User: What surface of this Thioalkalivibrio thioredoxin does the minibinder cover?
Target sequence: MSQSSSADKPGASGDLPALDAGGFHHRLQEVPGAAVVLFTRRGCSACHAMGDALRRWQVEGDAPALFCVDAEVDTALVREFEVFHLPALFVFVDGEYHGPLQTPPRVPLLRQALQARLRLPPEEAP
Starting binder: DIVEMYQELPRMFRAKARELARRGEYEKLEELVEYYEQLLDIALDLEENGGKSEEDKRDYREVYEKFENILNEN

The two are predicted to dock like this:
Amino acid sequence: MSQSSSADKPGASGDLPALDAGGFHHRLQEVPGAAVVLFTRRGCSACHAMGDALRRWQVEGDAPALFCVDAEVDTALVREFEVFHLPALFVFVDGEYHGPLQTPPRVPLLRQALQARLRLPPEEAP
Amino acid sequence: DIVEMYQELPRMFRAKARELARRGEYEKLEELVEYYEQLLDIALDLEENGGKSEEDKRDYREVYEKFENILNEN
Repeated sequence: MSQSSSADKPGASGDLPALDAGGFHHRLQEVPGAAVVLFTRRGCSACHAMGDALRRWQVEGDAPALFCVDAEVDTALVREFEVFHLPALFVFVDGEYHGPLQTPPRVPLLRQALQARLRLPPEEAP
Repeated sequence: DIVEMYQELPRMFRAKARELARRGEYEKLEELVEYYEQLLDIALDLEENGGKSEEDKRDYREVYEKFENILNEN
């Protein structure tokens, strides 16, 4: 089954699909299960390290759906999620905000942190 | 534990950053962000060395005290 969506543009974090304010919520509602969104920018070494870890997780085959937001362009999303520092990661489940994810940029720790977050109830959206 | 430190530190940062932004205390917010960034950098170095660098542990503690002072103001 082939799908084509204008919301699946190449993102600021390499091959991760980018989301912008216009398509953010609609695209995430199309994702069954867990999705993780990376807020990032160019010129941020910590952001690049997290992006690299997420791409490695995709290669390992058990990553959730992964997306990125260019925090320099999508300032409305930055304000909505109250992003004061980059990188920032947020978990969505079945299109609904679940909560932030905080972890070093290593696949085993990302996996562990996601599993821990998913066992908790969703937080109220910011 | 490095995982617990990563969970606790960002939570404290987000809570205080929201408070400072709501109050319009942008100079203090900038200070908080700078200390937070330093803590994340040191924590990443510690993760890469298995938590064995005594210099990194000392640096982390010194920066953390400054970070914590902002958390405890007003």

Model: Two binder helices lie across a patch formed mostly by target loops, one bearing Glu82, Phe84 and His85, another running from Gln102 to Arg106. All structures and binding effects here are computed, not measured in a laboratory.

User: How does a candidate with the binder mutations p.Tyr6Ser, p.Leu29His and p.Leu40Ala fare? The old residues touch target Thr103 and Pro104, Phe84, and His85, respectively.

Model: Predicted binding is much weaker, and the starting design remains the incumbent, the best so far. No reliable pose emerges. Shrinking two side chains and making another polar probably removes too much hydrophobic contact.

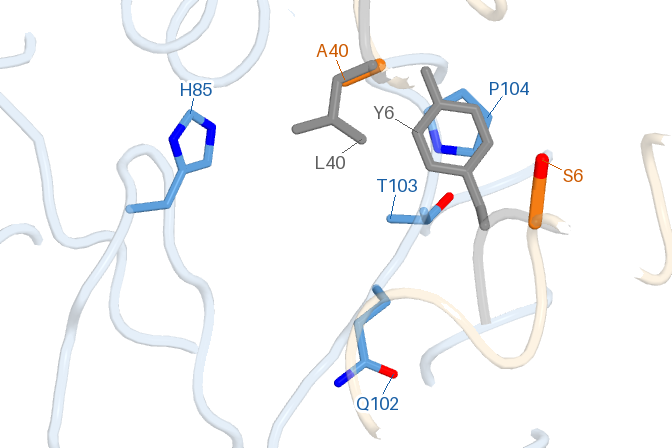
Mutations p.Tyr6Ser and p.Leu40Ala, overlaid on the earlier pose near target His85 and Gln102 to Pro104, with old side chains gray, new ones orange and target residues blue. Dashes in these pictures mark polar contacts in a single prediction; some don't hold up in repeat predictions, and the text doesn't count them.

User: What about p.Phe13Glu, where the ring rests on target Phe84 and His85?

Model: It is expected to enhance affinity and becomes the incumbent. Glu13 keeps both contacts and adds a hydrogen bond to His85, which may explain the gain. The binder also shifts, with its Glu37 leaving target His85 for Arg41.

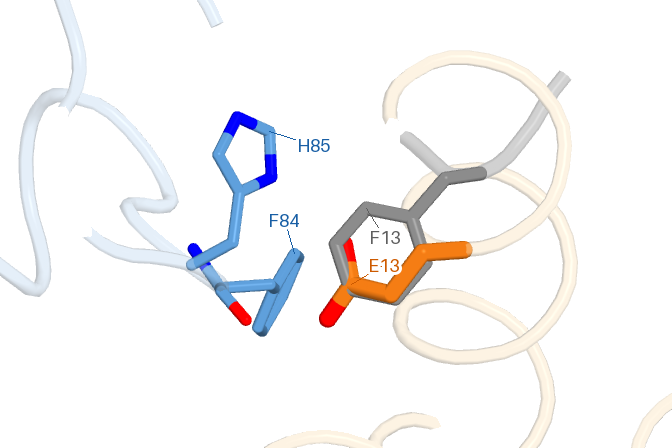
Mutation p.Phe13Glu beside target Phe84 and His85.

User: And p.Glu13Ile, p.Arg18His and p.Glu37Arg together? Besides those Glu13 and Glu37 contacts, binder Arg18 pairs with target Glu82 and touches Phe84.

Model: By the model, this candidate is far less likely to bind, and it is dropped. Its placement is uncertain. Plausibly it forfeits a hydrogen bond and two salt bridges, while putting positive charge near target Arg41.

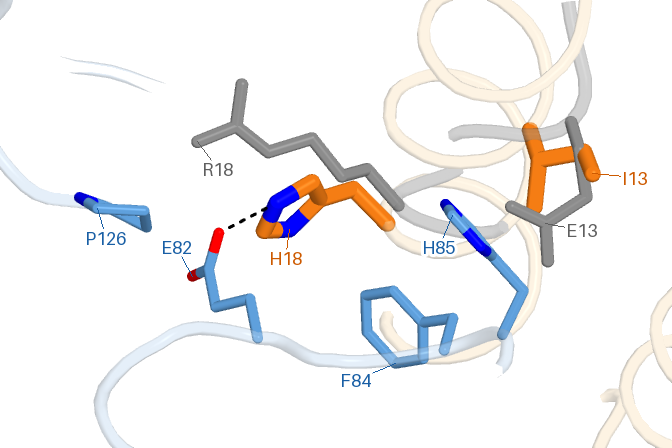
Mutations p.Arg18His and p.Glu13Ile near target Glu82, Phe84 and His85.

User: Binder Leu44 sits against target Ala46 and Pro105. What does p.Leu44Phe do?

Model: It is predicted to be severely damaging, so the incumbent stands. No dependable pose is found; perhaps the ring is too bulky for this arrangement of the helices.

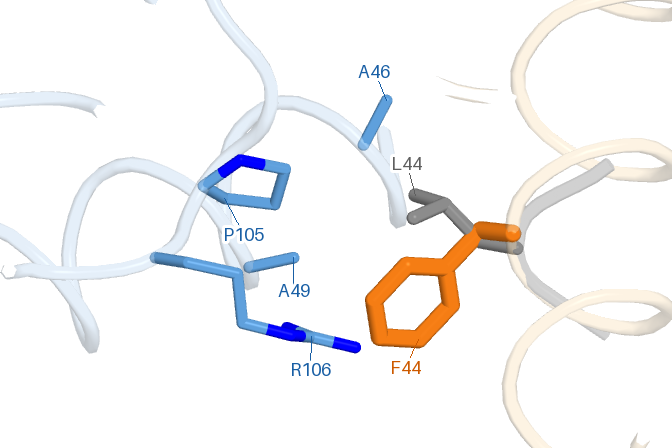
Mutation p.Leu44Phe near target Ala46, Ala49 and Pro105.

User: Suppose p.Leu44Phe comes with p.Asp1Ser, at a terminal residue with no lasting target contact?

Model: Predicted affinity is again far below the incumbent's. The binder still has no clear placement, so changing its tip apparently does not offset the ring.

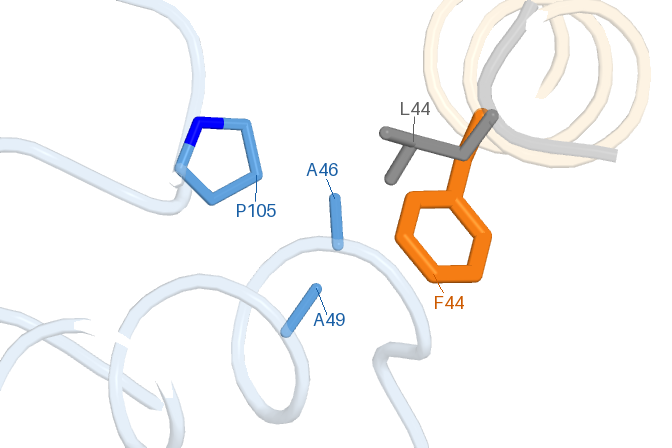
Mutation p.Leu44Phe beside target Ala46 and Pro105.

User: What of p.Gln7Ser, where the glutamine only grazes target Gln102?

Model: It is expected to reduce affinity sharply and is set aside. Ser7 still grazes Gln102, so the local contacts do not explain this. Elsewhere, binder Val3 leaves target Pro104, and binder Arg14 loses a salt bridge to target Glu82.

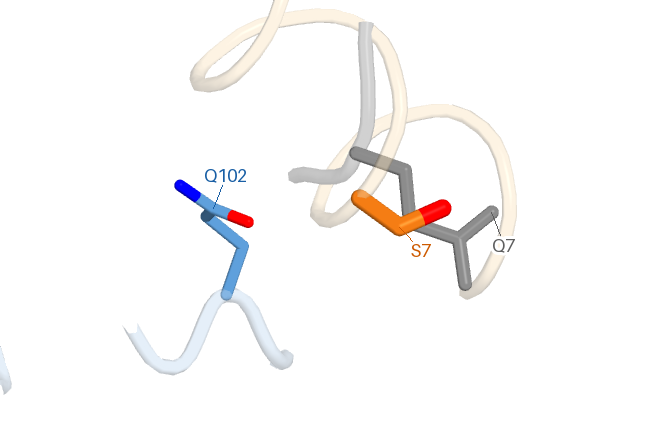
Mutation p.Gln7Ser beside target Gln102.

User: How about p.Pro10Asp, p.Glu13Phe and p.Leu44Phe? Pro10 touches target Gln102, Glu13 contacts Phe84 and His85, and Leu44 meets Ala46 and Pro105.

Model: Predicted binding is much stronger, and all three enter the incumbent. Asp10 touches target Gln102, Phe13 covers Phe84 and His85, and Phe44 has no consistent partner. The binder shifts: its Asp1 hydrogen-bonds to target Gln112, and its Val3 meets Gln112 and Ala113. Removing a proline may regularize the first helix, but this candidate does not isolate that effect.

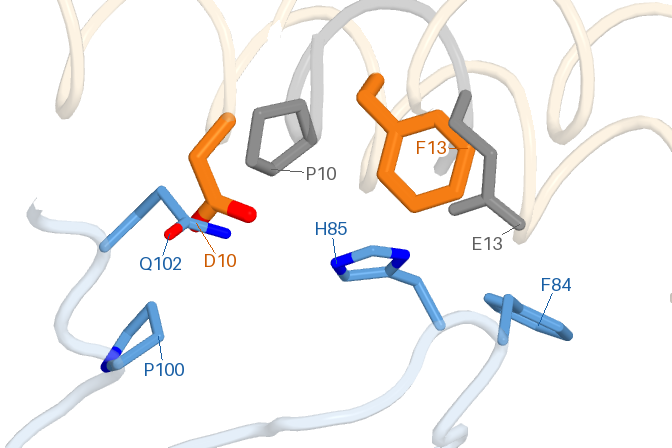
Mutations p.Glu13Phe and p.Pro10Asp near target Phe84, His85 and Gln102.

User: Binder Ala21 touches target Phe84. What happens with p.Ala21Asp?

Model: It is predicted to be tolerated, with essentially no change, and the incumbent stays. Asp21 keeps that contact and forms a salt bridge with target Arg79. The cost of shedding water from the charges may cancel the benefit.

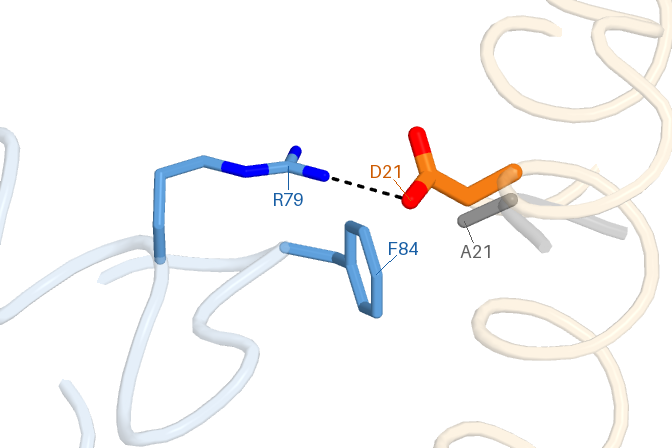
Mutation p.Ala21Asp with target Arg79 and Phe84.

User: And p.Phe13Tyr with p.Leu40Arg? Phe13 lies on target Phe84 and His85, Leu40 on His85 and Gln102.

Model: Predicted affinity is lower, so neither is kept. Tyr13 hydrogen-bonds to target His85 but loses Phe84, while Arg40 only brushes leucine's partners. The new bond seemingly cannot repay the lost packing.

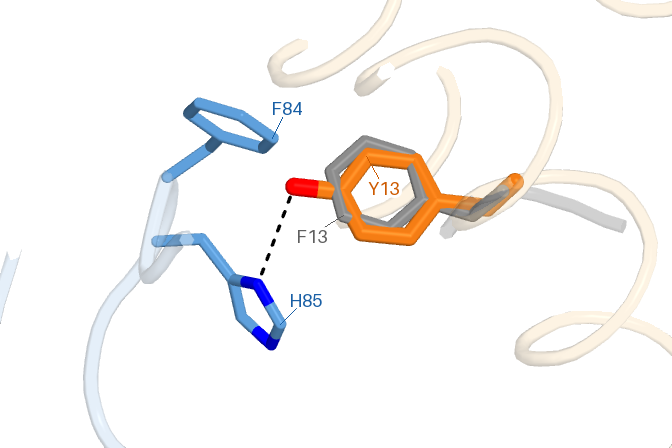
Mutation p.Phe13Tyr beside target Phe84 and His85.

User: What does p.Arg14Tyr do, given that the arginine lies against target Phe90 and Pro100?

Model: The model makes binding far less likely, and Arg14 stays. Tyr14 instead touches target Phe84 and hydrogen-bonds to its backbone. A rigid ring may be unable to follow the path of arginine's long, flexible chain.

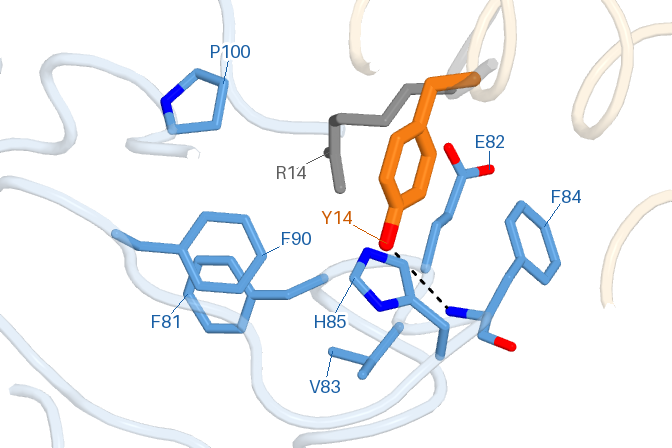
Mutation p.Arg14Tyr among target Phe84, Phe90 and Pro100.

User: What about p.Phe13Leu and p.Ala17Lys? Both old residues touch target Phe84, and Phe13 also touches His85.

Model: The pair is predicted to be highly damaging and is discarded. Leu13 makes no stable contact. Lys17 touches target Phe84 and bonds to the Glu82 backbone, but binder Ala21 loses Phe84. Leucine may be too short, or lysine may crowd the ring.

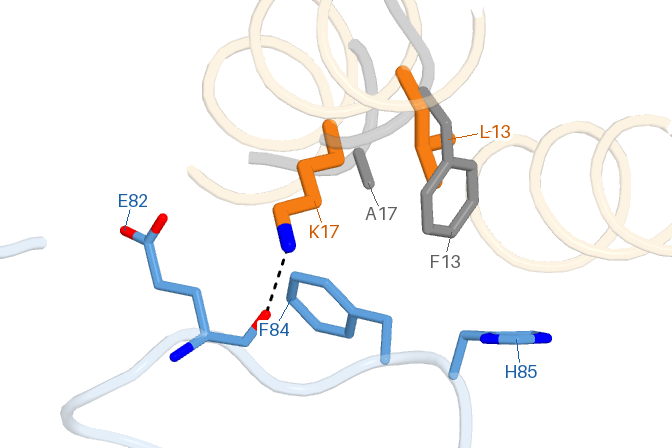
Mutations p.Ala17Lys and p.Phe13Leu near target Glu82, Phe84 and His85.

User: How do p.Gln7Ser and p.Glu47Tyr fare together? Gln7 now skims target Gln102, Ala113, Ala116 and Arg117, while Glu47 touches Pro104.

Model: Predicted binding is stronger, making this the incumbent. Ser7 skims only target Gln102, and Tyr47 rests on Leu109. Binder Ile2 gains target Pro104 and Leu109, and binder Phe44 gains Pro104. A hydrophobic cluster plausibly forms, though neither mutation is tested alone on this background.

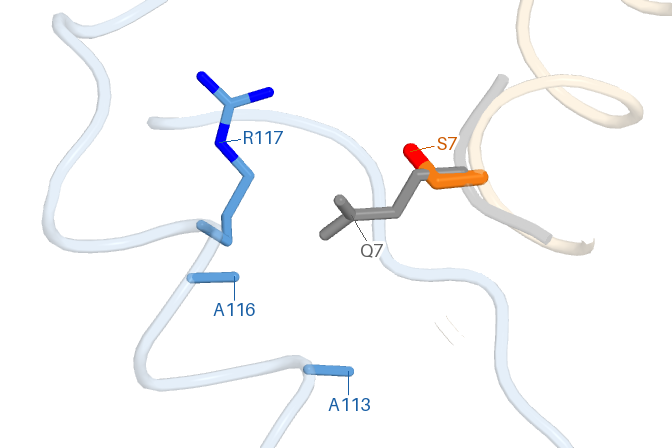
Mutation p.Gln7Ser near target Ala113, Ala116 and Arg117.

User: And p.Tyr36Trp with p.Tyr47Ser? Tyr36 touches target His85 and hydrogen-bonds to Gln102, while Tyr47 covers Leu109.

Model: They are expected to reduce affinity, so both tyrosines remain. Trp36 touches both partners without the hydrogen bond, Ser47 has no regular contact, and binder Phe44 loses target Pro105. Any of these losses could contribute.

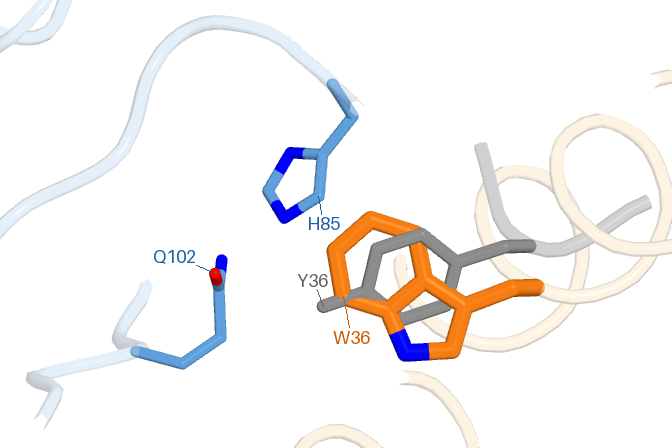
Mutation p.Tyr36Trp beside target His85 and Gln102.

User: What of p.Asp1Ser, p.Tyr6Trp and p.Phe44Trp? Asp1 hydrogen-bonds to target Gln112, Tyr6 covers Gln102 to Pro104, and Phe44 now spans Pro104 to Arg106.

Model: This candidate is less likely to bind, by the model, and the incumbent holds. Ser1 hardly reaches target Gln112, Trp6 keeps tyrosine's partners, and Trp44 retains only Pro105. The larger rings apparently add nothing to offset the lost bond.

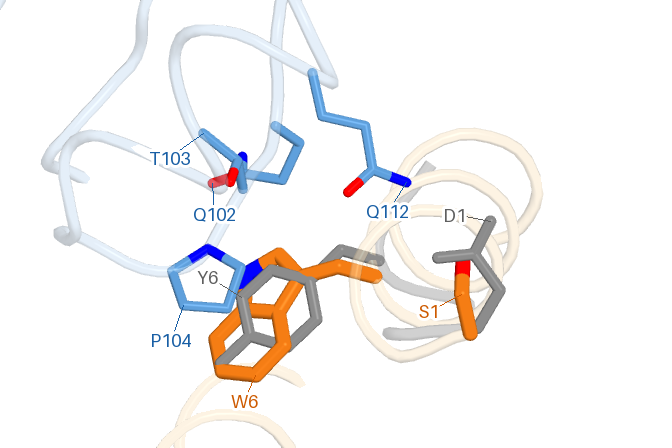
Mutations p.Tyr6Trp and p.Asp1Ser near target Gln102 to Pro104 and Gln112.

User: How about p.Val3Phe, p.Ser7Lys and p.Ala21Phe? Val3 meets target Leu109, Gln112 and Ala113, Ser7 grazes Gln102, and Ala21 touches Phe84.

Model: Predicted affinity is lower, and none is adopted. Each keeps its partners, and binder Asp10 gains a hydrogen bond to target Gln102. However, binder Asp1, Ile2 and Arg14 lose their links to target Gln112, Leu109 and Pro100, respectively. Extra bulk may nudge the helix away.

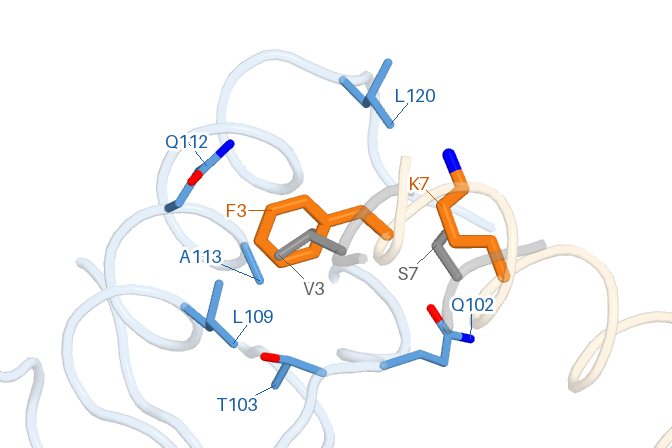
Mutations p.Val3Phe and p.Ser7Lys near target Gln102, Leu109, Gln112 and Ala113.

User: And p.Ile2Val with p.Ala17Asn? Ile2 touches target Pro104 and Leu109, and Ala17 touches Phe84.

Model: Predicted binding is weaker, leaving the incumbent in place. Both keep the same partners, so the contacts give no clear reason. Valine offers less hydrophobic surface and asparagine favors helices less than alanine, and either might matter.

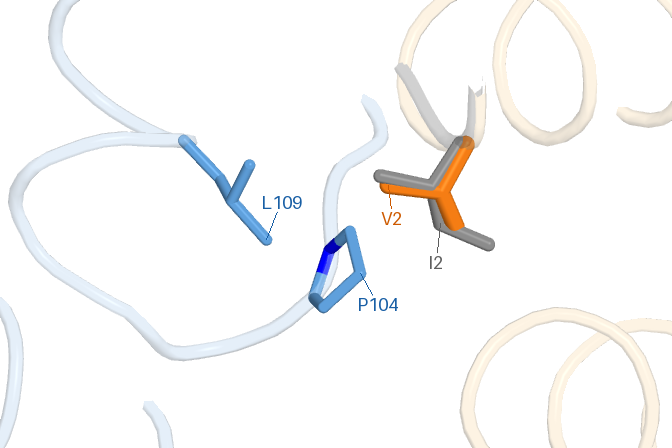
Mutation p.Ile2Val beside target Pro104 and Leu109.

User: Which design is best overall?

Model: The one carrying p.Gln7Ser, p.Pro10Asp, p.Leu44Phe and p.Glu47Tyr, with Phe13 restored. Its predicted binding is much stronger than the starting design's, and its interface is modelled with confidence.
Final binder: DIVEMYSELDRMFRAKARELARRGEYEKLEELVEYYEQLLDIAFDLYENGGKSEEDKRDYREVYEKFENILNEN

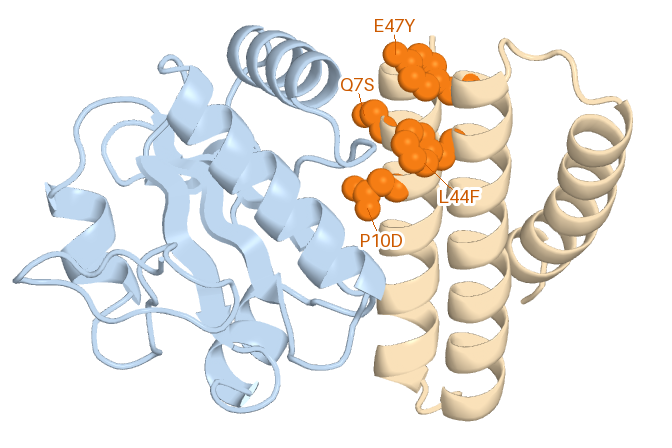
The final complex, with the target pale blue, the binder pale orange and side chains that differ from the start as orange spheres.

User: What does this target want from a binder?

Model: The predictions favor covering two patches. Around target Phe84 and His85, they favor a residue at binder position 13 that touches both, as phenylalanine and glutamate do, with small Ala17 and hydrophobic Leu29 and Leu40 alongside. Along target Gln102 to Ala113, they favor the binder's aliphatic Ile2 and Val3 and aromatic Tyr6, Phe44 and Tyr47.

Polar contacts complete the modelled interface: binder Asp1 with target Gln112, Arg18 with Glu82, Tyr36 with Gln102, Glu37 with His85, and Glu48 with Arg106. Binder Arg14 lays its long chain on target Pro100.

The predictions discourage tyrosine at binder position 14 and, less certainly because the mutations come in groups, extra bulk on the first helix, tryptophan replacements, and trading packing for a hydrogen bond. They also favor judging mutations in context: Ser7 and Phe44 are each predicted to be damaging alone on an earlier incumbent, yet both belong to the best design.